The target is the preprotein translocase subunit YajC from Mesorhizobium.

Target sequence: MARDIGVGDEVALVVTILKQLGNGRASVSIPSYHFPFSIEPPAKAKRGDTHPITGQITSVDDDAGKVTVKIGGLVTVDSDTVTVLKKYRPPMRRTLPRDPPT

Starting nanobody sequence, numbered sequentially along the chain: QVQLQESGGGLVQAGGSLRLSCAASGNTIGRYNFGWYRQAPGKEREFVAGIFSAGTTLYADSVKGRFTISRDNAKNTVYLQMNSLKPEDTAVYYCAVNRATPGGVFRGRDYWGQGTQVTVSS

The predicted pose of the binder on its target:
Amino acid sequence: MARDIGVGDEVALVVTILKQLGNGRASVSIPSYHFPFSIEPPAKAKRGDTHPITGQITSVDDDAGKVTVKIGGLVTVDSDTVTVLKKYRPPMRRTLPRDPPT
Amino acid sequence: QVQLQESGGGLVQAGGSLRLSCAASGNTIGRYNFGWYRQAPGKEREFVAGIFSAGTTLYADSVKGRFTISRDNAKNTVYLQMNSLKPEDTAVYYCAVNRATPGGVFRGRDYWGQGTQVTVSS
Repeated sequence: MARDIGVGDEVALVVTILKQLGNGRASVSIPSYHFPFSIEPPAKAKRGDTHPITGQITSVDDDAGKVTVKIGGLVTVDSDTVTVLKKYRPPMRRTLPRDPPT
Repeated sequence: QVQLQESGGGLVQAGGSLRLSCAASGNTIGRYNFGWYRQAPGKEREFVAGIFSAGTTLYADSVKGRFTISRDNAKNTVYLQMNSLKPEDTAVYYCAVNRATPGGVFRGRDYWGQGTQVTVSS
């Protein structure tokens, strides 16, 4: 399956609020991610609410169907669980050619 | 069990505005997430905007600052206000909805409308 996701893309992951942690944070479930994670929840968030969090793609593993997203920490998730918000556009202005290989 | 009907599309000149509506029928008393997607000819369907059960909104970068998603829960209706329209906004716009459940938002288990055509002339 072709996925048009690249390193540097801004993406969203949709998480589910699990419980308040007593320090102003809430634990969340992240799709296809099996480790604990917490966020500062949106105002009035309740258990079971969904909420988007955004981050940048740091790696893509097309063979495994996985991407890694920086959302404070690094999480590796199934590529079909992210939504692309903005494609990365590298500064591709080349000013000098390199010498030909010898 | 949810049926969606989009309306408000049409032909508009660049720089103009349109307001799309998505009326939901069926039982939507529970918490639901709503989204707008669009598909131009020859392109994949892409995310435009979403409003989530906690009230948070999300926008694709290409429409941020120009489009606003909102919801009227009493009418089971979601709106997309589209300002400063550009020819590249030309597409069929689809409304999507699902229950606010883990891992399911804006994926293949969503209910989808039939779409409404938006054409922005240059």

All structures here, and all verdicts on whether a mutation strengthens, weakens or preserves binding, come from computation rather than measurement.

## Trial 1: Leu58→Lys

The computed result for Leu58→Lys, in the binder's CDR2 loop, is much weaker binding. Leucine rests against the target's Ala12, Pro52 and Leu85. Lysine keeps Pro52 and hydrogen-bonds to target Thr54, but gives up the rest, while binder Glu44 ends up near the like-charged target Asp4. A charged side chain probably suits this nonpolar patch poorly. The starting sequence remains the working design, which is replaced only when a trial improves on it.

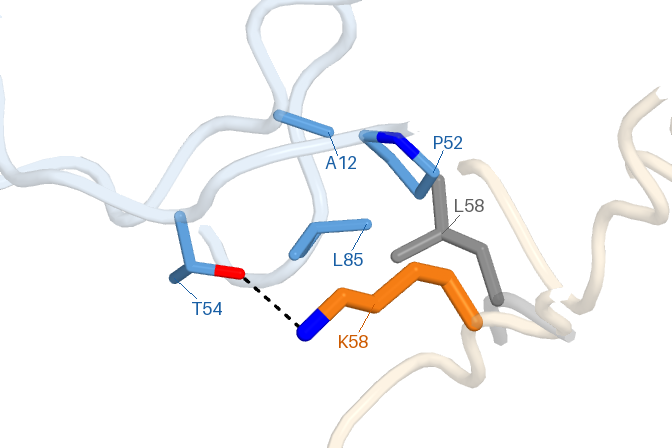
Leu58→Lys, with the old side chain in gray, the new one in orange, and target Ala12, Pro52, Thr54 and Leu85 in blue. Each close-up shows one of several predicted models, with close polar atoms joined by dashes; only those that persist from model to model count as bonds in the text.

## Trial 2: Ala54→Arg

Relative to the working design, Ala54→Arg in CDR2 is predicted to strongly disfavor complex formation. Alanine lies against target Asp49, so a positive charge might look attractive, yet the variant cannot be placed reliably on the target. There may be too little room for arginine.

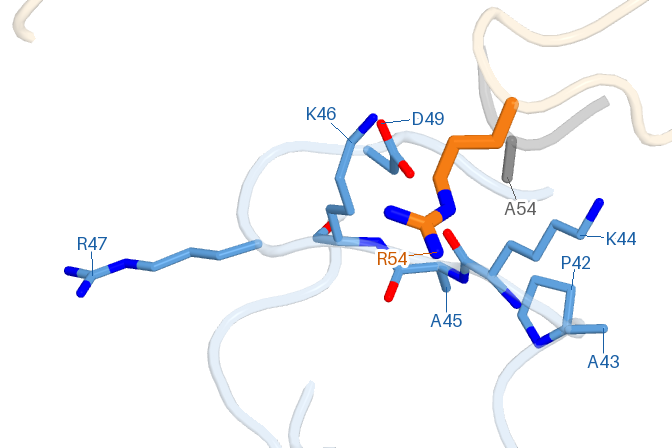
Ala54→Arg laid onto the earlier pose, with target Pro42 through Arg47 and Asp49.

## Trial 3: Phe52→Leu

Under Phe52→Leu, also in CDR2, the modelled affinity falls steeply. The binder's phenylalanine ring sits against target Val14 and Pro52, whereas leucine yields no dependable binding arrangement. Nonpolar character alone appears insufficient here.

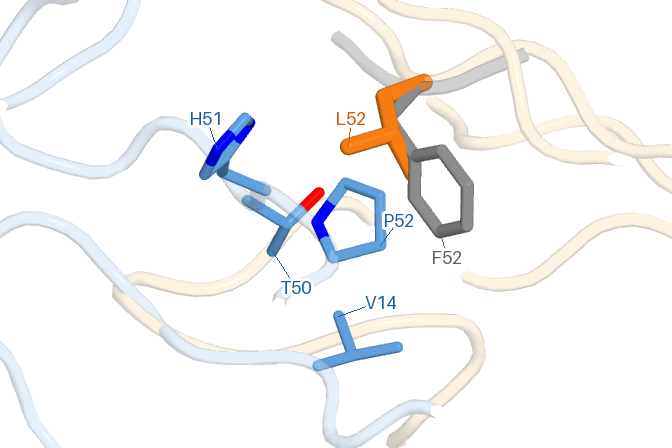
Phe52→Leu laid onto the earlier pose, with target Val14, Thr50, His51 and Pro52.

## Trial 4: Phe52→Met

Think of Phe52→Met as a large downgrade to predicted binding. Methionine is long and flexible, but no trustworthy complex emerges with it. It may lack the flat, rigid surface that the ring offers target Val14 and Pro52.

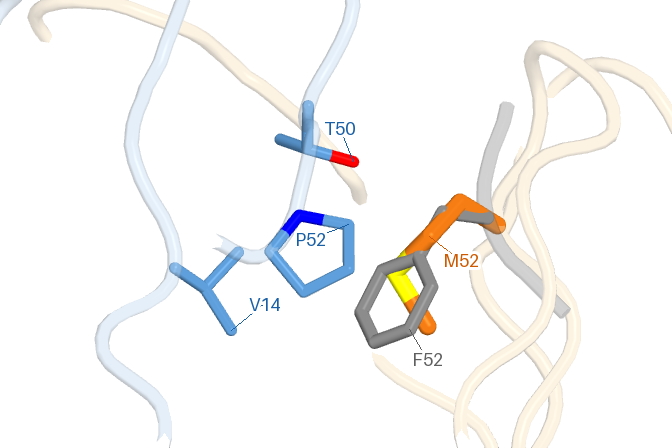
Phe52→Met overlaid on the earlier pose, with target Val14, Thr50 and Pro52.

## Trial 5: Phe52→Ile

For Phe52→Ile, the computation gives far weaker binding. Isoleucine still meets target Val14 but loses Pro52, and the binder shifts. Its Asn33 and Ser53 lose hydrogen bonds to target Thr50, and its Ala54 leaves target Asp49. New contacts from binder Thr56 to target Thr50 and binder Leu58 to target Thr83 apparently do not compensate. The side chain at 52 seems to help position its neighbors.

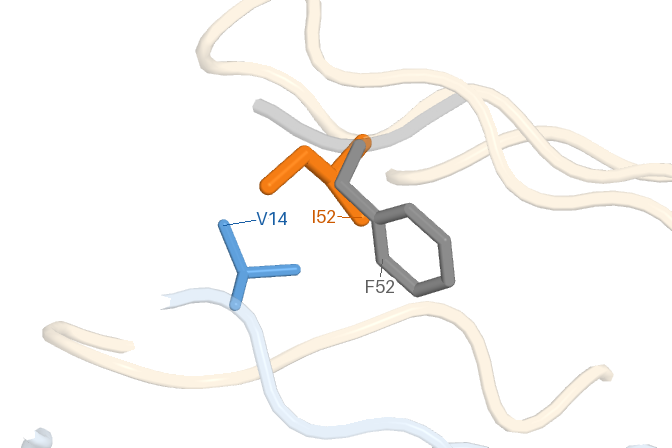
Phe52→Ile beside target Val14, with the old binder laid onto the new pose.

## Trial 6: Phe52→Thr

Compared with the working design, Phe52→Thr is expected to make complex formation much less favorable. The variant's placement is uncertain, so its contacts cannot be read. Small, polar threonine probably cannot cover target Val14 and Pro52 as the ring does.

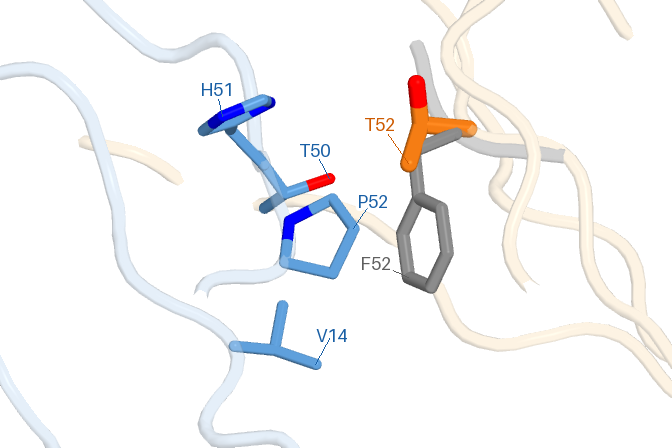
Phe52→Thr laid onto the earlier pose, with target Val14, Thr50, His51 and Pro52.

## Trial 7: Ser53→Leu

With Ser53→Leu in CDR2, predicted affinity drops sharply. Serine hydrogen-bonds to target Asp49 and to the backbone of target Thr50. Leucine has no hydroxyl and finds no lasting partner. Binder Ala54 also loses touch with Asp49, and binder Thr56 loses its hydrogen bond to target His51, suggesting that serine anchors this stretch of the loop.

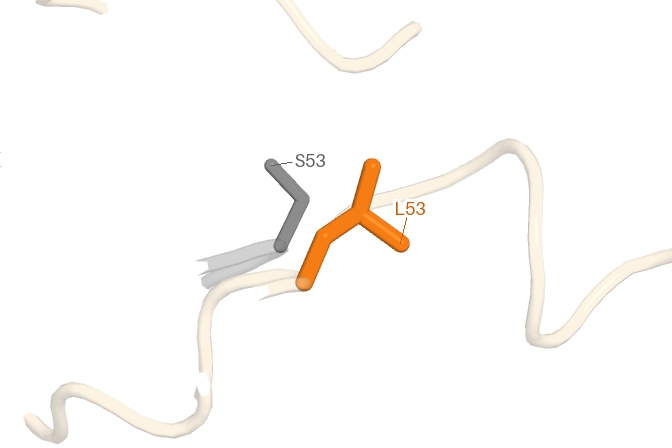
Ser53→Leu, with the old binder laid onto the new pose.

## Trial 8: Phe52→Gly

Read Phe52→Gly as a major setback for modelled binding. Glycine removes the side chain that meets target Val14 and Pro52, and no convincing complex is found. Both lost packing and a more flexible backbone could contribute.

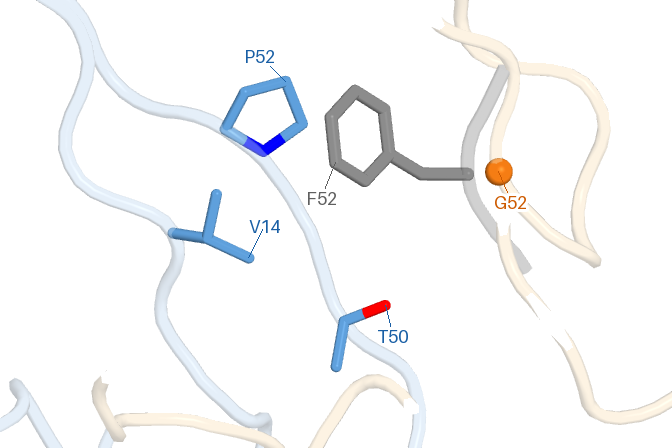
Phe52→Gly overlaid on the earlier pose, with target Val14, Thr50 and Pro52.

## Trial 9: Pro102→Ser

Computed binding for Pro102→Ser, in CDR3, is essentially unaltered. Proline leans on target Thr16, while serine makes no persistent contact, so that interaction seems to contribute little. With no clear gain, the working design keeps proline.

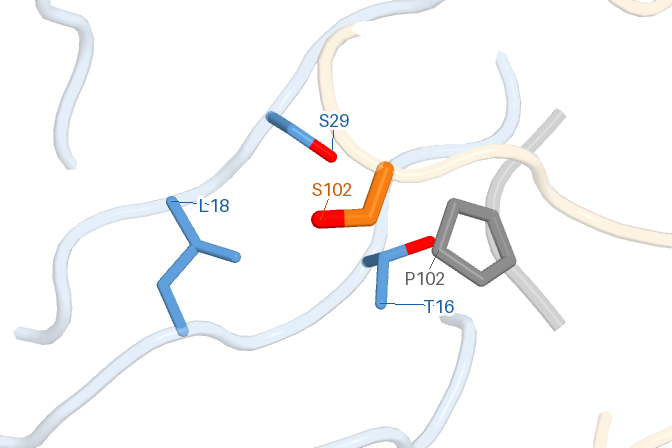
Pro102→Ser, with target Thr16, Leu18 and Ser29.

## Trial 10: Leu58→Phe

Against the working design, Leu58→Phe is predicted to hinder complex formation severely. Leucine fits against target Ala12, Pro52 and Leu85, but phenylalanine leaves the binder's position in doubt. Although nonpolar, the ring may be too bulky for this patch.

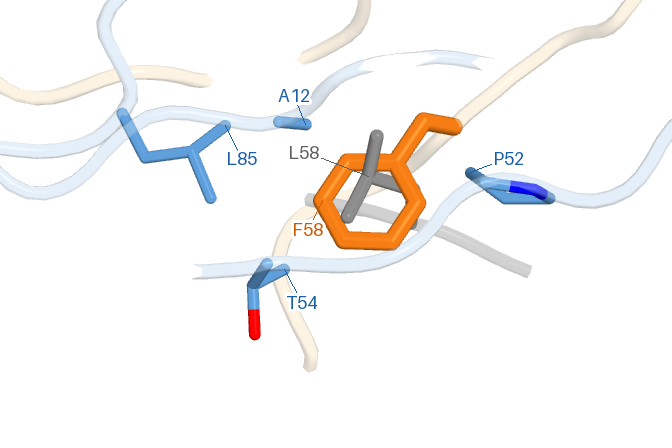
Leu58→Phe, with target Ala12, Pro52, Thr54 and Leu85.

## Trial 11: Leu58→Phe and Val105→Tyr

Under Leu58→Phe together with Val105→Tyr in CDR3, expected affinity moves far downward. Phe58 reaches leucine's former partners plus target Thr54, but the binder sits differently. Where Val105 grazes target Val14, Tyr105 grazes target Asp62 and Asp63. Touching more residues need not mean a better fit. Tyrosine fails to rescue Phe58, and its own effect is not isolated.

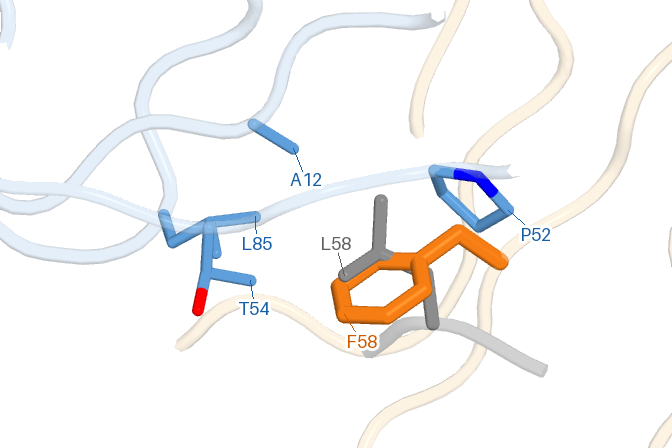
Leu58→Phe in the double mutant, with target Ala12, Pro52, Thr54 and Leu85.

## Trial 12: Phe52→Tyr

Think of Phe52→Tyr as an upgrade to predicted binding. Tyrosine keeps an aromatic ring against target Val14 and Pro52, unlike the earlier replacements here. Its added hydroxyl shows no hydrogen bond to the target, so the contacts do not explain its advantage over phenylalanine. Tyr52 enters the working design.

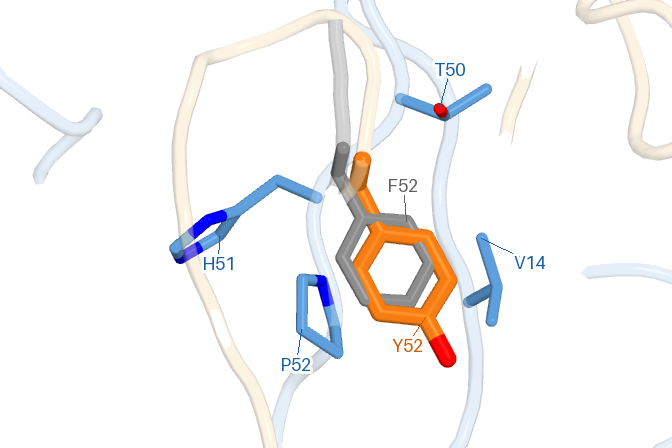
Phe52→Tyr, with target Val14, Thr50, His51 and Pro52.

## Trial 13: Ser53→Arg

The calculation for Ser53→Arg returns much weaker binding. In the working design, serine hydrogen-bonds to target Asp49 and Thr50, with backbone groups taking part. Arginine bonds only to the backbone of target Gly48, forming no salt bridge with Asp49. Backbone hydrogen bonds from binder Ala54 to target Thr50 and binder Asp61 to target Leu85 also disappear. Like leucine, arginine probably prevents the close approach that serine allows.

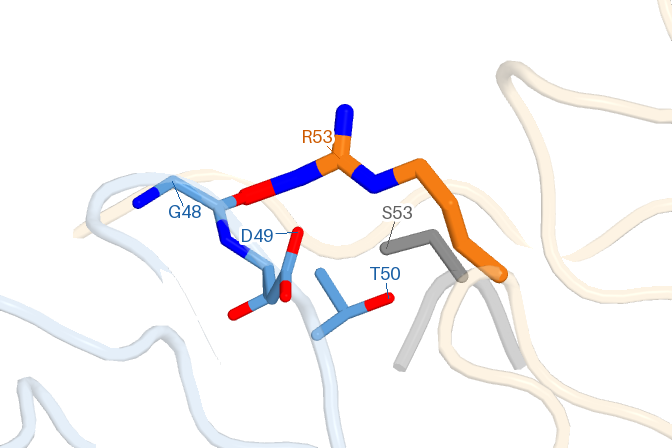
Ser53→Arg, with target Gly48, Asp49 and Thr50.

## Trial 14: Tyr52→Thr and Tyr59→Phe

Relative to the working design, Tyr52→Thr with Tyr59→Phe is computed to disfavor the complex heavily. Binder Tyr52 lies against target Val14 and Pro52, while binder Tyr59 only brushes target Leu85. The double mutant has no reliable placement. Losing the ring at 52 is the likelier cause, since threonine alone is damaging there in trial 6.

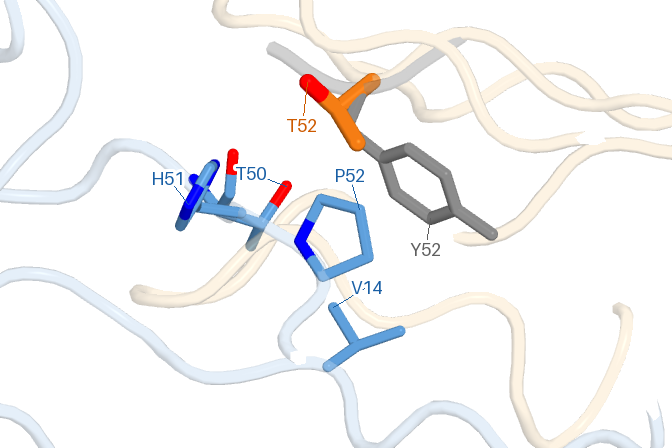
Tyr52→Thr laid onto the earlier pose, with target Val14, Thr50, His51 and Pro52.

## Trial 15: Ala54→Arg

Under Ala54→Arg, now alongside Tyr52, modelled affinity again falls a long way. Alanine touches target Asp49 and pairs its backbone with that of target Thr50, while arginine gives no credible complex. Such close backbone pairing supports the idea that space is limited.

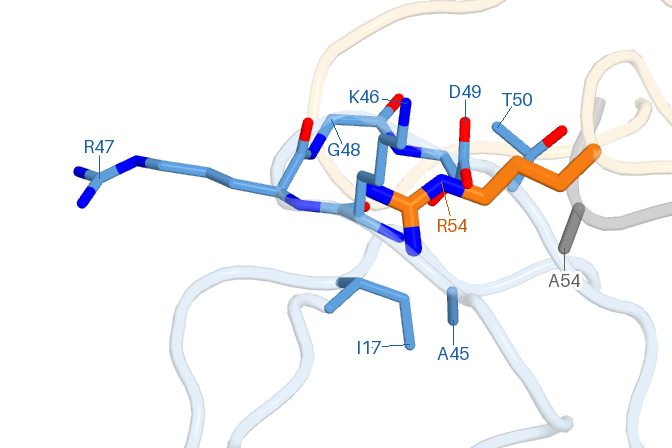
Ala54→Arg laid onto the earlier pose, with target Ile17 and Ala45 through Thr50.

## Trial 16: Pro102→Ser

Count Pro102→Ser, this time in the Tyr52 background, as an improvement in predicted binding. Neither proline nor serine holds a stable target contact here, and binder Ala100 loses its contact with target Thr50, so the contacts leave the gain unexplained. The same mutation is neutral in trial 9, which suggests that it can pay to retest after the background changes. Ser102 joins the working design.

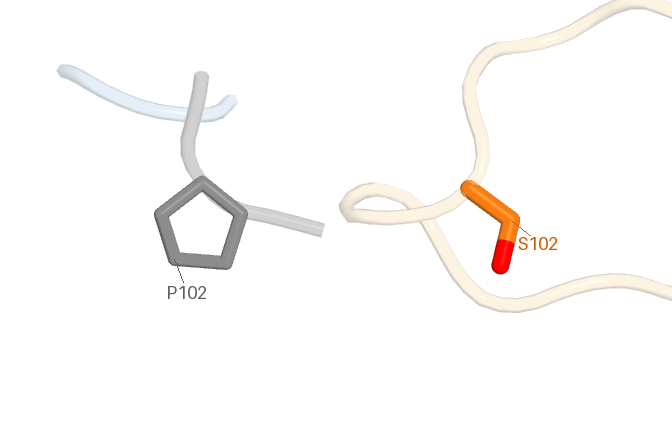
Pro102→Ser, with the old binder laid onto the new pose.

## Trial 17: Tyr52→Ser and Arg107→Tyr

The computed outcome of Tyr52→Ser with Arg107→Tyr is far weaker binding. The pair removes both the ring against target Val14 and Pro52 and the CDR3 arginine's salt bridge to target Asp80. No dependable arrangement remains, and the damage cannot be divided between the two mutations.

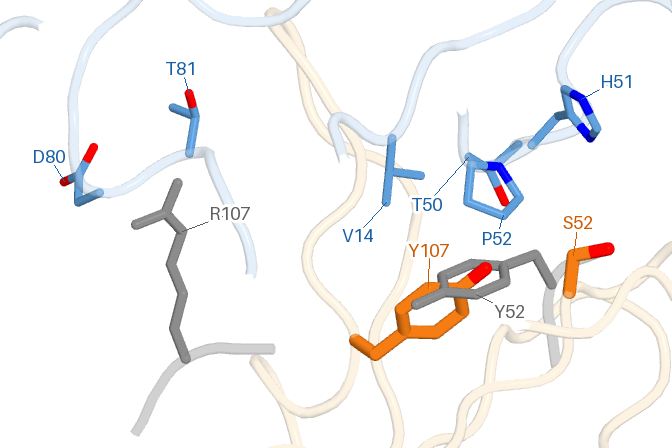
Tyr52→Ser and Arg107→Tyr laid onto the earlier pose, with target residues including Val14, Pro52, Asp80 and Thr81.

## Trial 18: Leu58→Val and Val105→Thr

Compared with the working design, Leu58→Val plus Val105→Thr is predicted to favor complex formation. The smaller Val58 retains target Ala12, Pro52 and Leu85. Thr105, similar to valine in shape but carrying a hydroxyl, stays against target Thr81 and adds a hydrogen bond to its backbone. Binder Tyr52 now also touches target Thr50, and binder Thr56 trades target Pro52 for Pro42.

The new hydrogen bond, a closer fit of CDR2, or both could account for the gain, since neither mutation is tested alone. Both are carried forward.

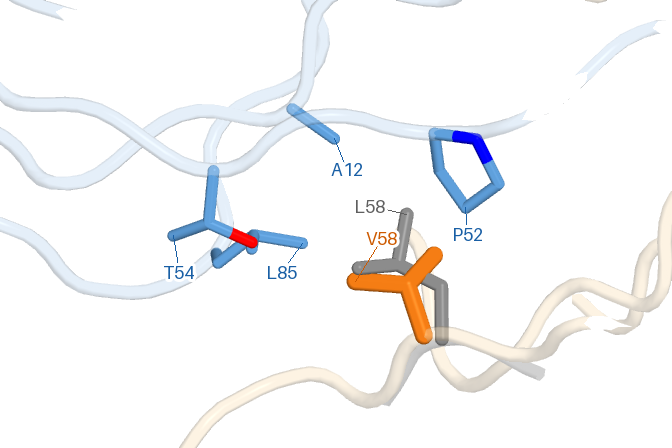
Leu58→Val, with target Ala12, Pro52, Thr54 and Leu85.

## Trial 19: Tyr59→Val

Under Tyr59→Val in CDR2, the predicted affinity hardly moves. Either side chain only skims target Leu85, which probably explains why this ring is dispensable. The working design keeps Tyr59.

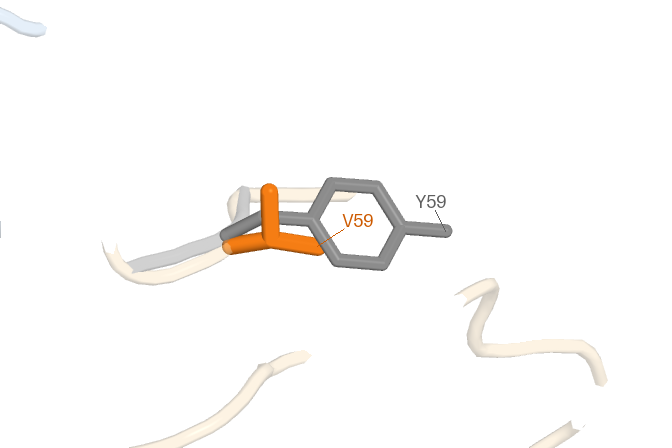
Tyr59→Val in close-up.

## The final design

The best design overall comes from trial 18 and carries Phe52→Tyr, Leu58→Val, Pro102→Ser and Val105→Thr. It is predicted to bind far better than the starting nanobody, and its interface is modelled with confidence.

Final sequence: QVQLQESGGGLVQAGGSLRLSCAASGNTIGRYNFGWYRQAPGKEREFVAGIYSAGTTVYADSVKGRFTISRDNAKNTVYLQMNSLKPEDTAVYYCAVNRATSGGTFRGRDYWGQGTQVTVSS

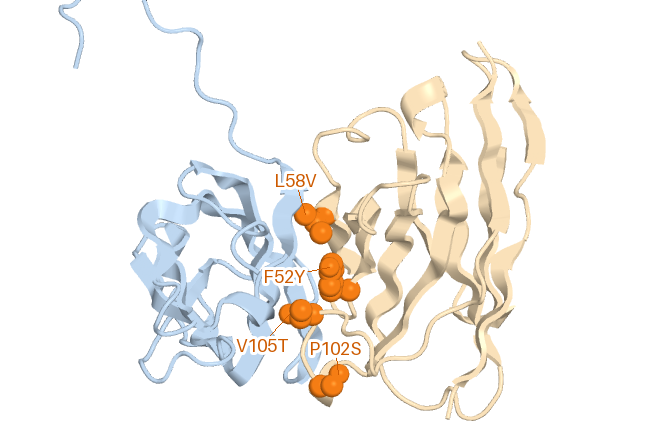
The final complex, with the target in pale blue, the binder in pale orange and the mutated side chains as orange spheres.

## What this target wants from a binder

The predictions favor an interface built around CDR2. Binder position 52 calls for an aromatic ring against target Val14 and Pro52, with tyrosine the best of those tried. Small residues are preferred next to it, where Ser53 and Ala54 fit closely against target Asp49 and Thr50. Position 58 suits a modest aliphatic side chain on target Ala12, Pro52 and Leu85: leucine, or valine as tested with Thr105.

In CDR3, the favored design has Thr105 hydrogen-bonded to the backbone of target Thr81 and Arg107 paired with target Asp80. Serine is preferred at 102 once Tyr52 is present, though without an evident contact. Other modelled support, untested by mutation, includes binder Phe47 against target Thr83 and Leu85, and salt bridges from binder Arg31 to target Asp49 and binder Glu44 to target Arg3.

The predictions argue against nonaromatic residues at binder position 52, bulky replacements at 53 or 54, and lysine or phenylalanine at 58. Near target Asp49 in particular, they favor keeping side chains small and hydrogen bonds intact over adding an arginine for its opposite charge.